The site on this target, a UPF0033 domain-containing protein, mixes acidic side chains with hydrophobic ones and exposes the backbone of a strand and a loop. A binder has to cover the nonpolar surface without leaving nearby charges and hydrogen-bonding groups unsatisfied. Nothing here was measured: all structures and outcomes were computed.

Target sequence: MAEIKFVSGMRADATEDVVFRMCPMHLMRTEDRMKELEKGQILEVITDYEGSLNDIPEWCRKTGNELIGVDDSGEFFKFYIRKTSD

Starting binder, a nanobody: QVQLQESGGGLVQAGGSLRLSCAASGSISSFDAMGWYRQAPGKQRELVAHSYIGGVTIYADSVKGRFTISRDNAKNTVYLQMNSLKPEDTAVYYCNAQHFLPGGRREQYWGQGTQVTVSS

Structure prediction before any mutation:
Amino acid sequence: MAEIKFVSGMRADATEDVVFRMCPMHLMRTEDRMKELEKGQILEVITDYEGSLNDIPEWCRKTGNELIGVDDSGEFFKFYIRKTSD
Amino acid sequence: QVQLQESGGGLVQAGGSLRLSCAASGSISSFDAMGWYRQAPGKQRELVAHSYIGGVTIYADSVKGRFTISRDNAKNTVYLQMNSLKPEDTAVYYCNAQHFLPGGRREQYWGQGTQVTVSS
Repeated sequence: MAEIKFVSGMRADATEDVVFRMCPMHLMRTEDRMKELEKGQILEVITDYEGSLNDIPEWCRKTGNELIGVDDSGEFFKFYIRKTSD
Repeated sequence: QVQLQESGGGLVQAGGSLRLSCAASGSISSFDAMGWYRQAPGKQRELVAHSYIGGVTIYADSVKGRFTISRDNAKNTVYLQMNSLKPEDTAVYYCNAQHFLPGGRREQYWGQGTQVTVSS
């Protein structure tokens, strides 16, 4: 059961829009986009898929990247992930 | 129609605890998310916590570790246990409930608010 920090007004180095993407495509696109980033950079992932509230924290744990938090105050979820592994 | 009825607010000394409750009634029998926002005088309304039907919880950093959100789906009720209260927590607390619609749209419903005052 995940407990996620709320963030707002966060800047990101890149944005990956996966609105309307089904499992597992939202994670596949996140992984591909993360490969383009340098360690320490922040990826914003935008999704309408509520399952991402479970999938993204788990993906971060498995890959060793840091989940900074989520902005769930708007129409879509915006996740902020810091690249901390290769 | 959907109605959200908050209860549990009041005056408490710093370091104390309060438990807020919000019961939903009306045409929607379950919500995808329920939660709490607060607004202090002269400040913008801010998220306190959300609880999603799948069990995920989201907390503002300022309340993490002190507040606990929970739901009773059978009663269509959300709770906020507020421990270690500080004067900075003084605000009107609003219950929020969300029903997710196709195309990524969300319907939101709000309670009238309950005052929480924390004295030093």

Numbering runs sequentially along each chain rather than by an antibody scheme. Every substitution was made in the binder, on the best design available at the time, called the parent.

## Round 1: Arg106→Glu

Arg106, in CDR3, hydrogen-bonded to the backbone of target Asp72 and lay against target Phe77. With Arg106→Glu, the binder was predicted to bind more weakly than the parent. No reliable pose emerged. Glutamate cannot donate a hydrogen bond to a backbone carbonyl, and its charge probably suited this acidic loop poorly.

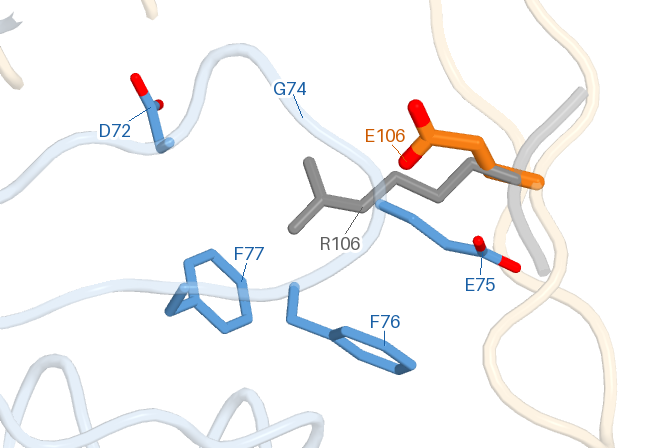
Arg106→Glu overlaid on the parent's pose, with the old side chain gray, the new one orange, and target Asp72 and Gly74 to Phe77 blue. In every panel, a dashed line is a polar contact in that particular model; the text counts only contacts that most of the models share.

## Round 2: Asp32→Asn

Asp32, in CDR1, held its negative charge close to target Glu50. The Asp32→Asn variant was expected to be better able to bind, and it became the parent. Asn32 hydrogen-bonded to Glu50, and binder Phe100 gained contact with target Phe77. The amide likely helped by replacing a repulsion with a hydrogen bond at almost the same size.

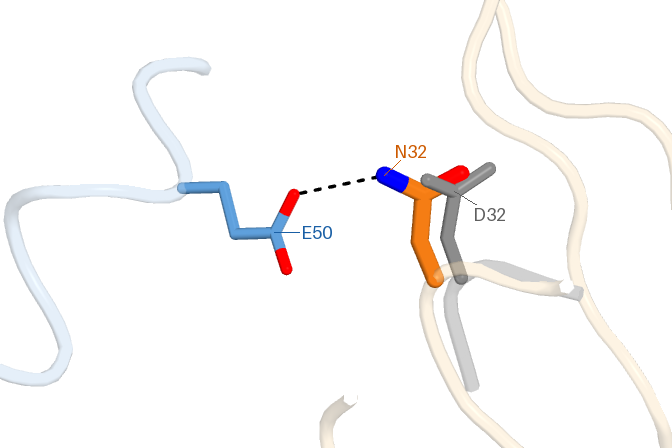
Asp32→Asn beside target Glu50.

## Round 3: Ile58→Val, Tyr59→Trp, Gly103→Arg

In CDR2, Ile58 rested on target Ile4, Phe6, Val70 and Asp72, while Tyr59 lay against target Glu3 and paired its backbone with Ile4 and Phe6. Gly103, in CDR3, grazed target Phe20. Together the substitutions stabilized the modelled complex, and all were carried forward.

Val58 kept the old contacts except Ile4, Trp59 preserved those of tyrosine, and Arg103 brushed target Phe20 and Asp48. The larger indole may have covered the strand better, but this round could not apportion the gain.

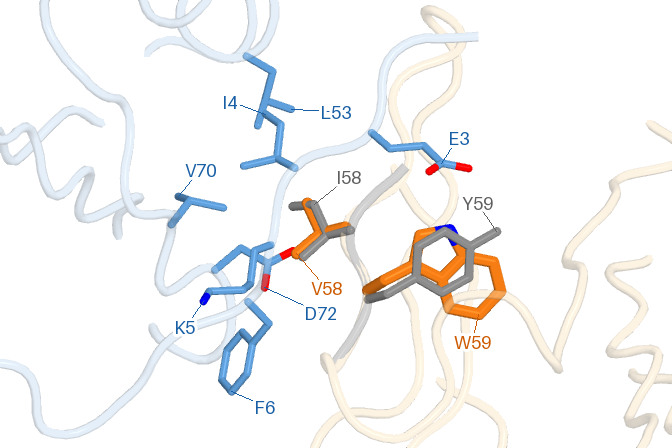
Ile58→Val and Tyr59→Trp with target Glu3 to Phe6, Val70 and Asp72.

## Round 4: Tyr52→Lys

Tyr52, in CDR2, sat against target Leu53 and Phe77 and hydrogen-bonded to target Asp72. Tyr52→Lys was predicted to impair binding. The binder adopted another pose, with Lys52 forming a salt bridge to target Glu75 and touching Phe76. That ion pair apparently could not replace a ring that served both hydrophobic and polar neighbours.

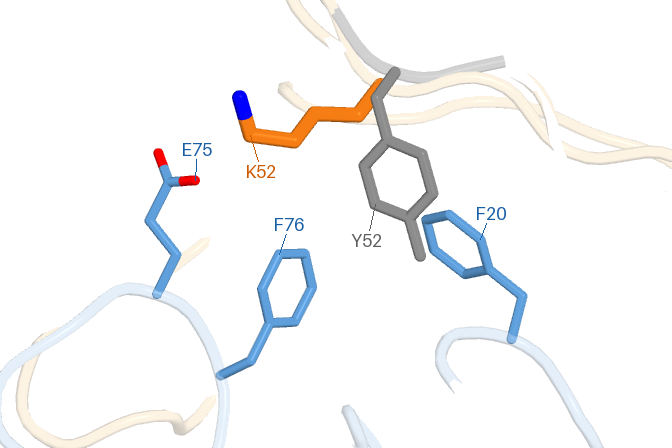
Tyr52→Lys near target Phe20, Glu75 and Phe76, with the parent overlaid on the variant's pose.

## Round 5: Gly55→Glu, Thr57→Ser

Gly55 skimmed target Met1 and Ala2, and Thr57 made backbone hydrogen bonds with target Ala2 and Ile4. In the prediction, this pair of CDR2 substitutions was highly unfavorable to binding. The pose changed, and neither new residue held a steady contact. Losing glycine's flexibility or threonine's preference for strands may have disturbed the pairing, as may the added acid.

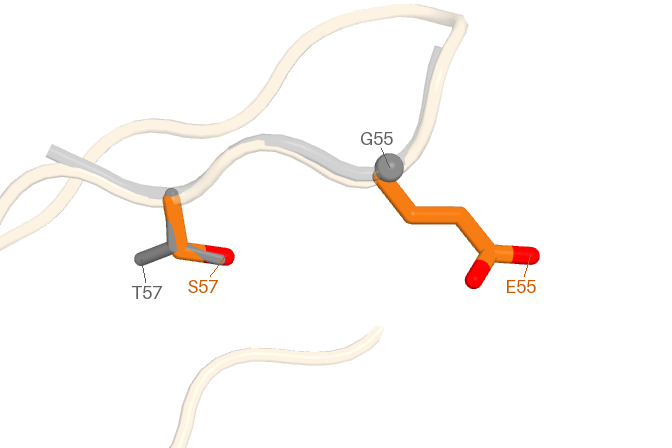
Gly55→Glu and Thr57→Ser, with the parent overlaid on the variant's pose and no target residue near enough to draw.

## Round 6: Val58→Ile, Arg103→Gly

Val58 touched target Phe6, Val70 and Asp72, and Arg103 lightly met target Phe20 and Asp48. Against the parent, the double reversion was roughly a tie in predicted binding, so the parent stayed.

Ile58 had the same partners as valine, Gly103 grazed only Phe20, and binder Tyr52 gained contact with target Glu50. Because this variant retained only Trp59 from round 3, tryptophan was the likely source of that earlier gain.

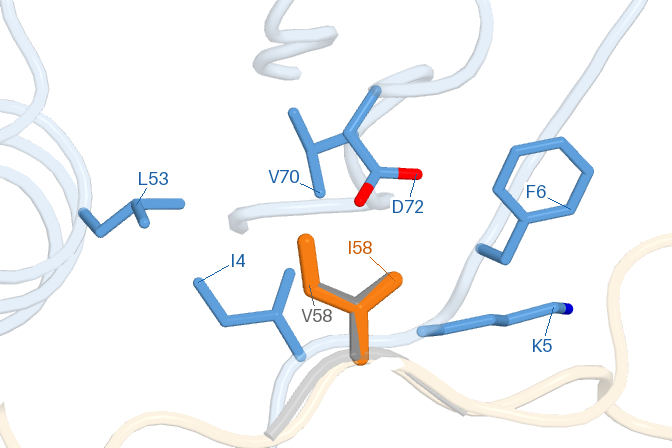
Val58→Ile among target Ile4, Phe6, Val70 and Asp72.

## Round 7: Val56→Leu

Val56, in CDR2, nestled against target Ile4 and Leu53. The Val56→Leu binder was computed to bind more weakly than the parent. Leu56 additionally reached target Ala2, and binder Arg106 gained a hydrogen bond to the backbone of target Gly74. However, binder Asn32 lost target Glu50 and binder Phe100 lost target Phe77, suggesting that the longer side chain nudged the binder away from useful contacts.

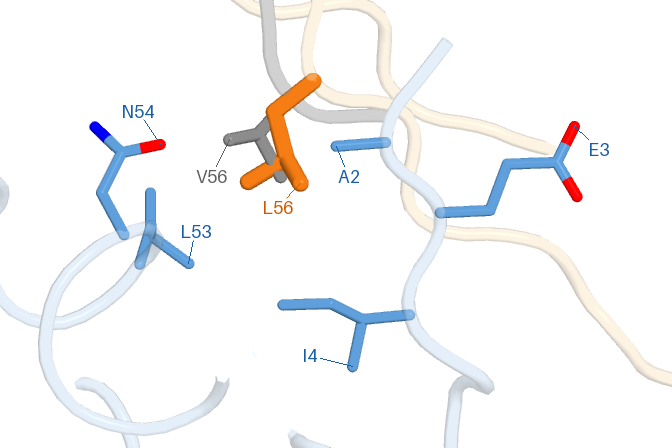
Val56→Leu with target Ala2, Ile4 and Leu53.

## Round 8: Gly54→Asn, Gln98→Met

Gly54, in CDR2, had no lasting target contact, and Gln98, in CDR3, only brushed target Asp72. The variant was predicted to be better able to bind, and it became the parent.

Binder Asn54 lightly touched the target's Glu50, Leu53 and Asn54, while Met98 remained at the fringe of Asp72. Elsewhere, binder Arg106 gained hydrogen bonds to the backbone of target Asp72 and Gly74, along with contact with Phe76. The benefit may have come indirectly through a better-seated CDR3, though neither substitution was tested alone.

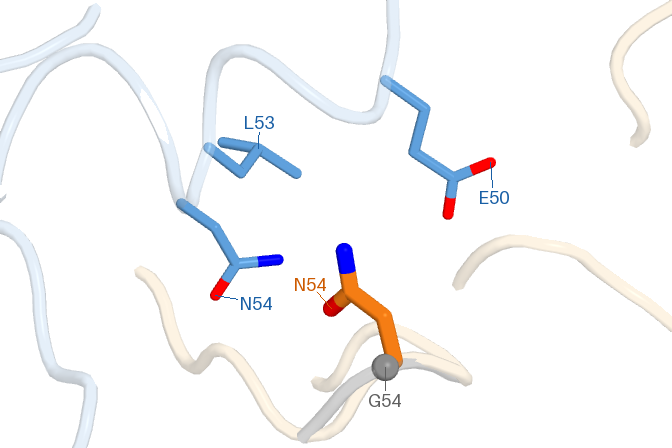
Binder Gly54→Asn facing target Glu50, Leu53 and Asn54.

## Round 9: Gln108→Asn

Gln108, in CDR3, hydrogen-bonded to the backbone of target Ser73. Gln108→Asn left the computed stability of the complex about unchanged and was not kept. The shorter amide made no steady contact, so this hydrogen bond seemed to contribute little.

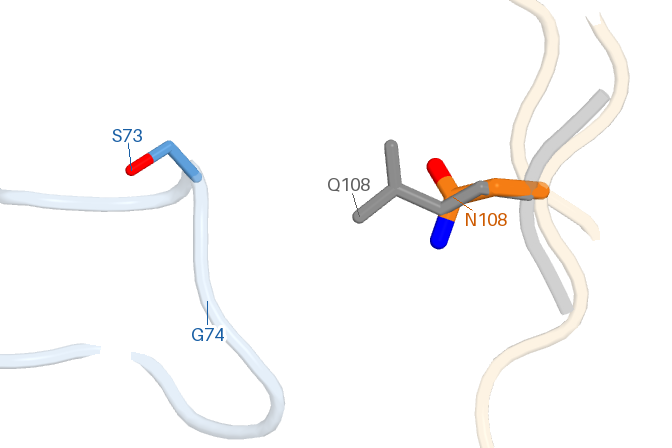
Gln108→Asn near target Ser73 and Gly74.

## Round 10: His99→Arg, Pro102→Ala

Neither His99 nor Pro102, both in CDR3, was in regular contact with the target. Replacing them was predicted to impair binding. The new residues also stayed clear of the target, but binder Arg106 lost its contact with target Phe76. A change in loop shape was one possible cause.

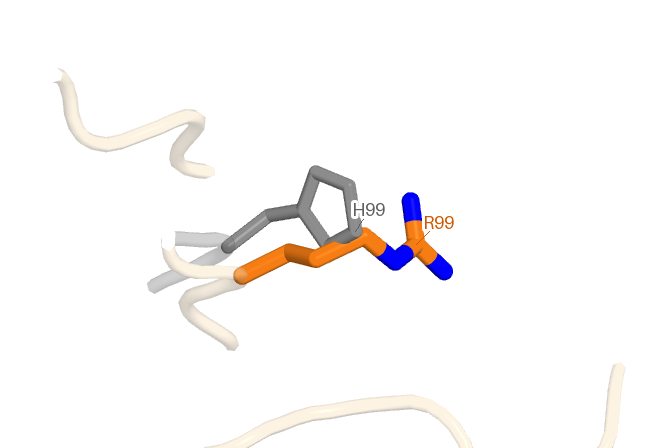
His99→Arg, with no target residue near enough to draw.

## Round 11: Ile53→Tyr, Arg106→Gln

Ile53, in CDR2, grazed target Glu50. Arg106 by now hydrogen-bonded to the backbone of target Asp72, Gly74 and Glu75 and lay along Glu75, Phe76 and Phe77. The combination appeared strongly unfavorable to predicted binding, and it could not be placed reliably on the target. Glutamine lacks arginine's reach and charge, although the bulky Tyr53 may also have interfered.

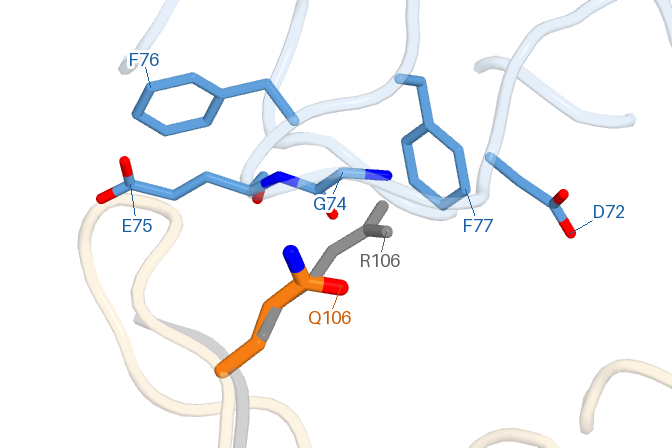
Arg106→Gln overlaid on the parent's pose, with target Asp72 and Gly74 to Phe77.

## Round 12: Asn32→Arg, Phe100→Leu

Asn32 hydrogen-bonded to target Glu50, and Phe100, in CDR3, leaned on target Glu50 and Phe77. In predicted binding, the advantage went to the parent. Arg32 lay against Glu50 and formed a salt bridge with it, but Leu100 had no steady contact and binder Arg106 lost target Phe76. The new charge pair perhaps failed to offset the missing aromatic packing.

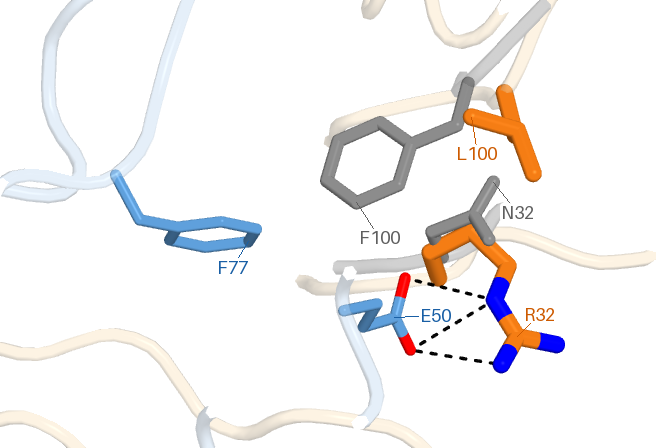
Asn32→Arg and Phe100→Leu with target Glu50 and Phe77.

## Round 13: Thr57→Tyr, Val58→Tyr

Thr57 paired its backbone with target Ala2 and Ile4, and Val58 fitted against target Phe6, Val70 and Asp72. With tyrosine at both positions, the binder was predicted to bind far more weakly than the parent. No dependable pose was found. The large rings probably could not be accommodated while the two backbones stayed close enough to pair.

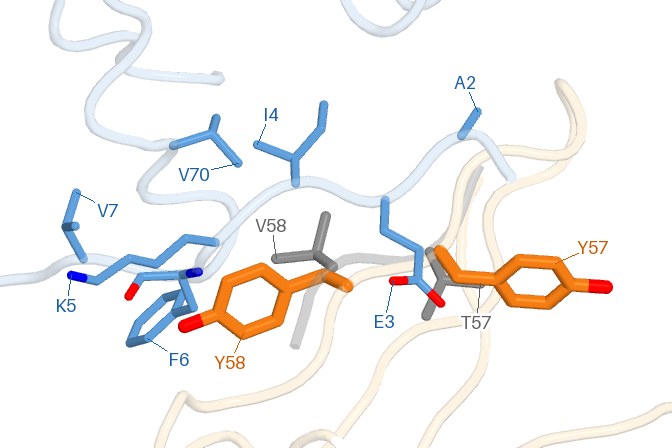
Thr57→Tyr and Val58→Tyr overlaid on the parent's pose, with target Ala2 to Val7 and Val70.

## Round 14: Tyr52→Ser, Val58→Thr, Arg103→Lys

Tyr52 bridged target Leu53, Phe77 and Asp72, Val58 covered target Phe6, Val70 and Asp72, and Arg103 just reached target Phe20. This variant was expected to be much less able to bind, and its placement was uncertain. Serine removed the ring and threonine put a hydroxyl against a largely nonpolar patch. Either seemed a likelier cause than the conservative change at position 103.

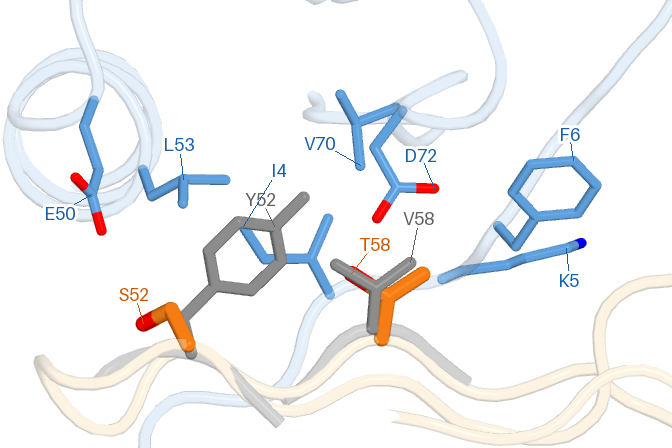
Tyr52→Ser and Val58→Thr overlaid on the parent's pose, with target Ile4, Phe6, Leu53, Val70 and Asp72.

## Round 15: Asn54→Gly, Val58→Ile

Binder Asn54 skimmed the target helix at Glu50, Leu53 and Asn54, and Val58 met target Phe6, Val70 and Asp72. Reverting both destabilized the modelled complex. Gly54 made no lasting contact, whereas Ile58 kept valine's partners. Since isoleucine had been tolerated in round 6, the loss of binder Asn54 was the more plausible explanation.

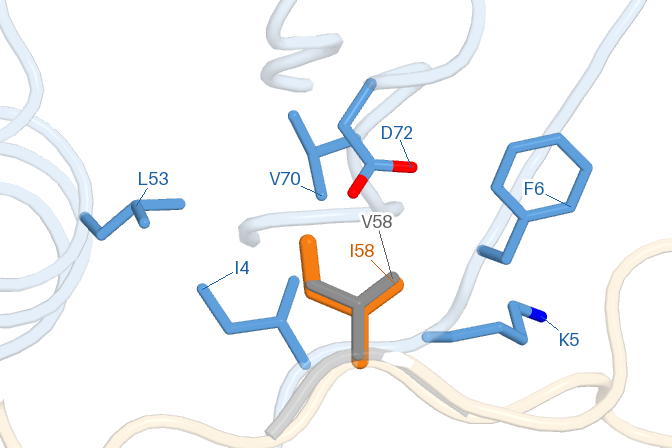
Val58→Ile beside target Ile4, Phe6, Val70 and Asp72.

## Round 16: Asn32→Lys, Arg106→Ile, Gln108→Ser

Asn32 hydrogen-bonded to target Glu50, Arg106 engaged the target from Asp72 to Phe77, and Gln108 bonded to the backbone of target Ser73. These substitutions were predicted to impair binding severely. Lys32 formed a salt bridge with Glu50, but Ile106 only grazed target Glu75 and Ser108 held no contact. The loss of arginine's backbone hydrogen bonds probably mattered most, given the small effect of shortening position 108 earlier.

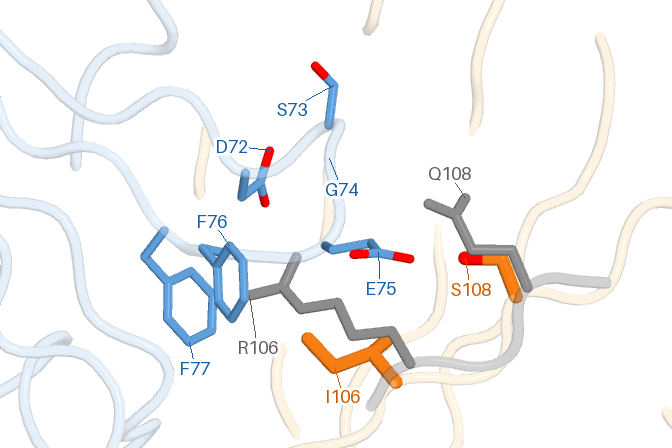
Arg106→Ile and Gln108→Ser along target Asp72 to Phe77.

## Round 17: Phe100→Asn, Gly104→His, Arg106→Phe

Within CDR3, Phe100 rested on target Glu50 and Phe77, Gly104 brushed target Phe20, Asp48, Glu75 and Phe76, and Arg106 bonded to the target loop's backbone. The set was computed to be highly unfavorable to binding and yielded no trustworthy pose. Lost packing at position 100, crowding at 104 and missing hydrogen-bond donors at 106 could each have contributed.

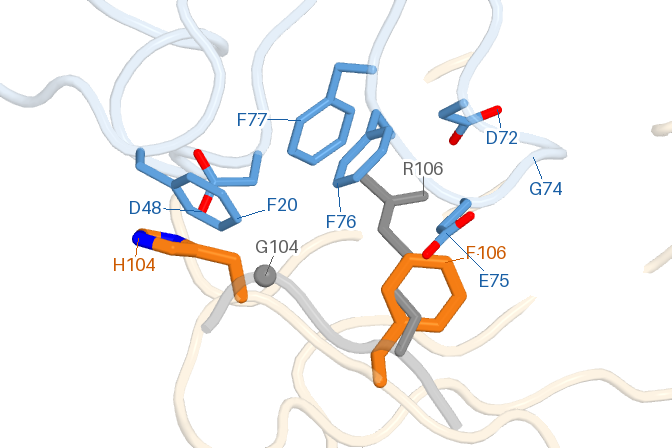
Gly104→His and Arg106→Phe overlaid on the parent's pose, with target Phe20, Asp48, Asp72 and Gly74 to Phe77.

## Round 18: His99→Arg

His99 had no steady partner on the target. Comparing His99→Arg alone with the parent, predicted binding favored the parent. Arg99 made no steady contact either, and binder Arg106 again lost target Phe76. This substitution was therefore enough to cause a setback like that of round 10, presumably through CDR3 shape, as its own contacts offered no explanation.

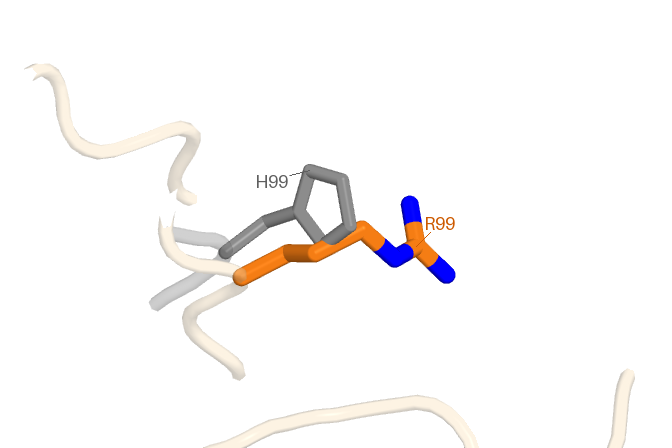
His99→Arg, without any target residue in drawing range.

## What the predictions favored

The best design came from round 8. It carried Asp32→Asn, Gly54→Asn, Ile58→Val, Tyr59→Trp, Gln98→Met and Gly103→Arg, had a confidently modelled interface, and was predicted to bind far better than the starting binder.

Final sequence: QVQLQESGGGLVQAGGSLRLSCAASGSISSFNAMGWYRQAPGKQRELVAHSYINGVTVWADSVKGRFTISRDNAKNTVYLQMNSLKPEDTAVYYCNAMHFLPRGRREQYWGQGTQVTVSS

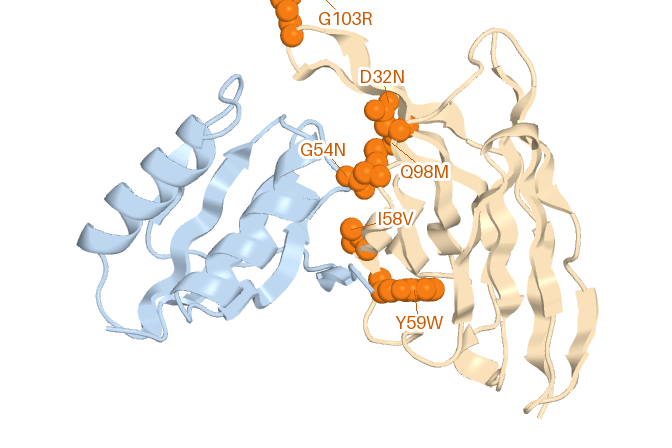
The final complex, with the target pale blue, the binder pale orange and the side chains that differ from the start as orange spheres.

The predictions favored a CDR2 strand paired with the target's Ala2, Ile4 and Phe6 through the backbone of binder Thr57 and Trp59. Compact nonpolar side chains suited this region: valine at binder position 56, and valine or isoleucine at 58. Trp59 lay against target Glu3 and hydrogen-bonded to it. From the framework, binder Leu47, Asp61 and Lys64 met target Phe6, Lys5 and Glu3, respectively.

Around target Phe77, the models preferred aromatic rings at binder positions 52 and 100, with Tyr52 joining binder His50 in hydrogen bonding to target Asp72. They favored arginine at 106 to bond with the loop backbone, and every variant lacking it fared worse. Near target Glu50, neutral amides at binder positions 32 and 54 worked well, while positions 103 and 108 appeared more forgiving.

The predictions argued against acids at binder positions 32 and 106, extra bulk at 56 to 58, and arginine at 99. No variant that gained a salt bridge while giving up Tyr52, Phe100 or Arg106 was predicted to match its parent.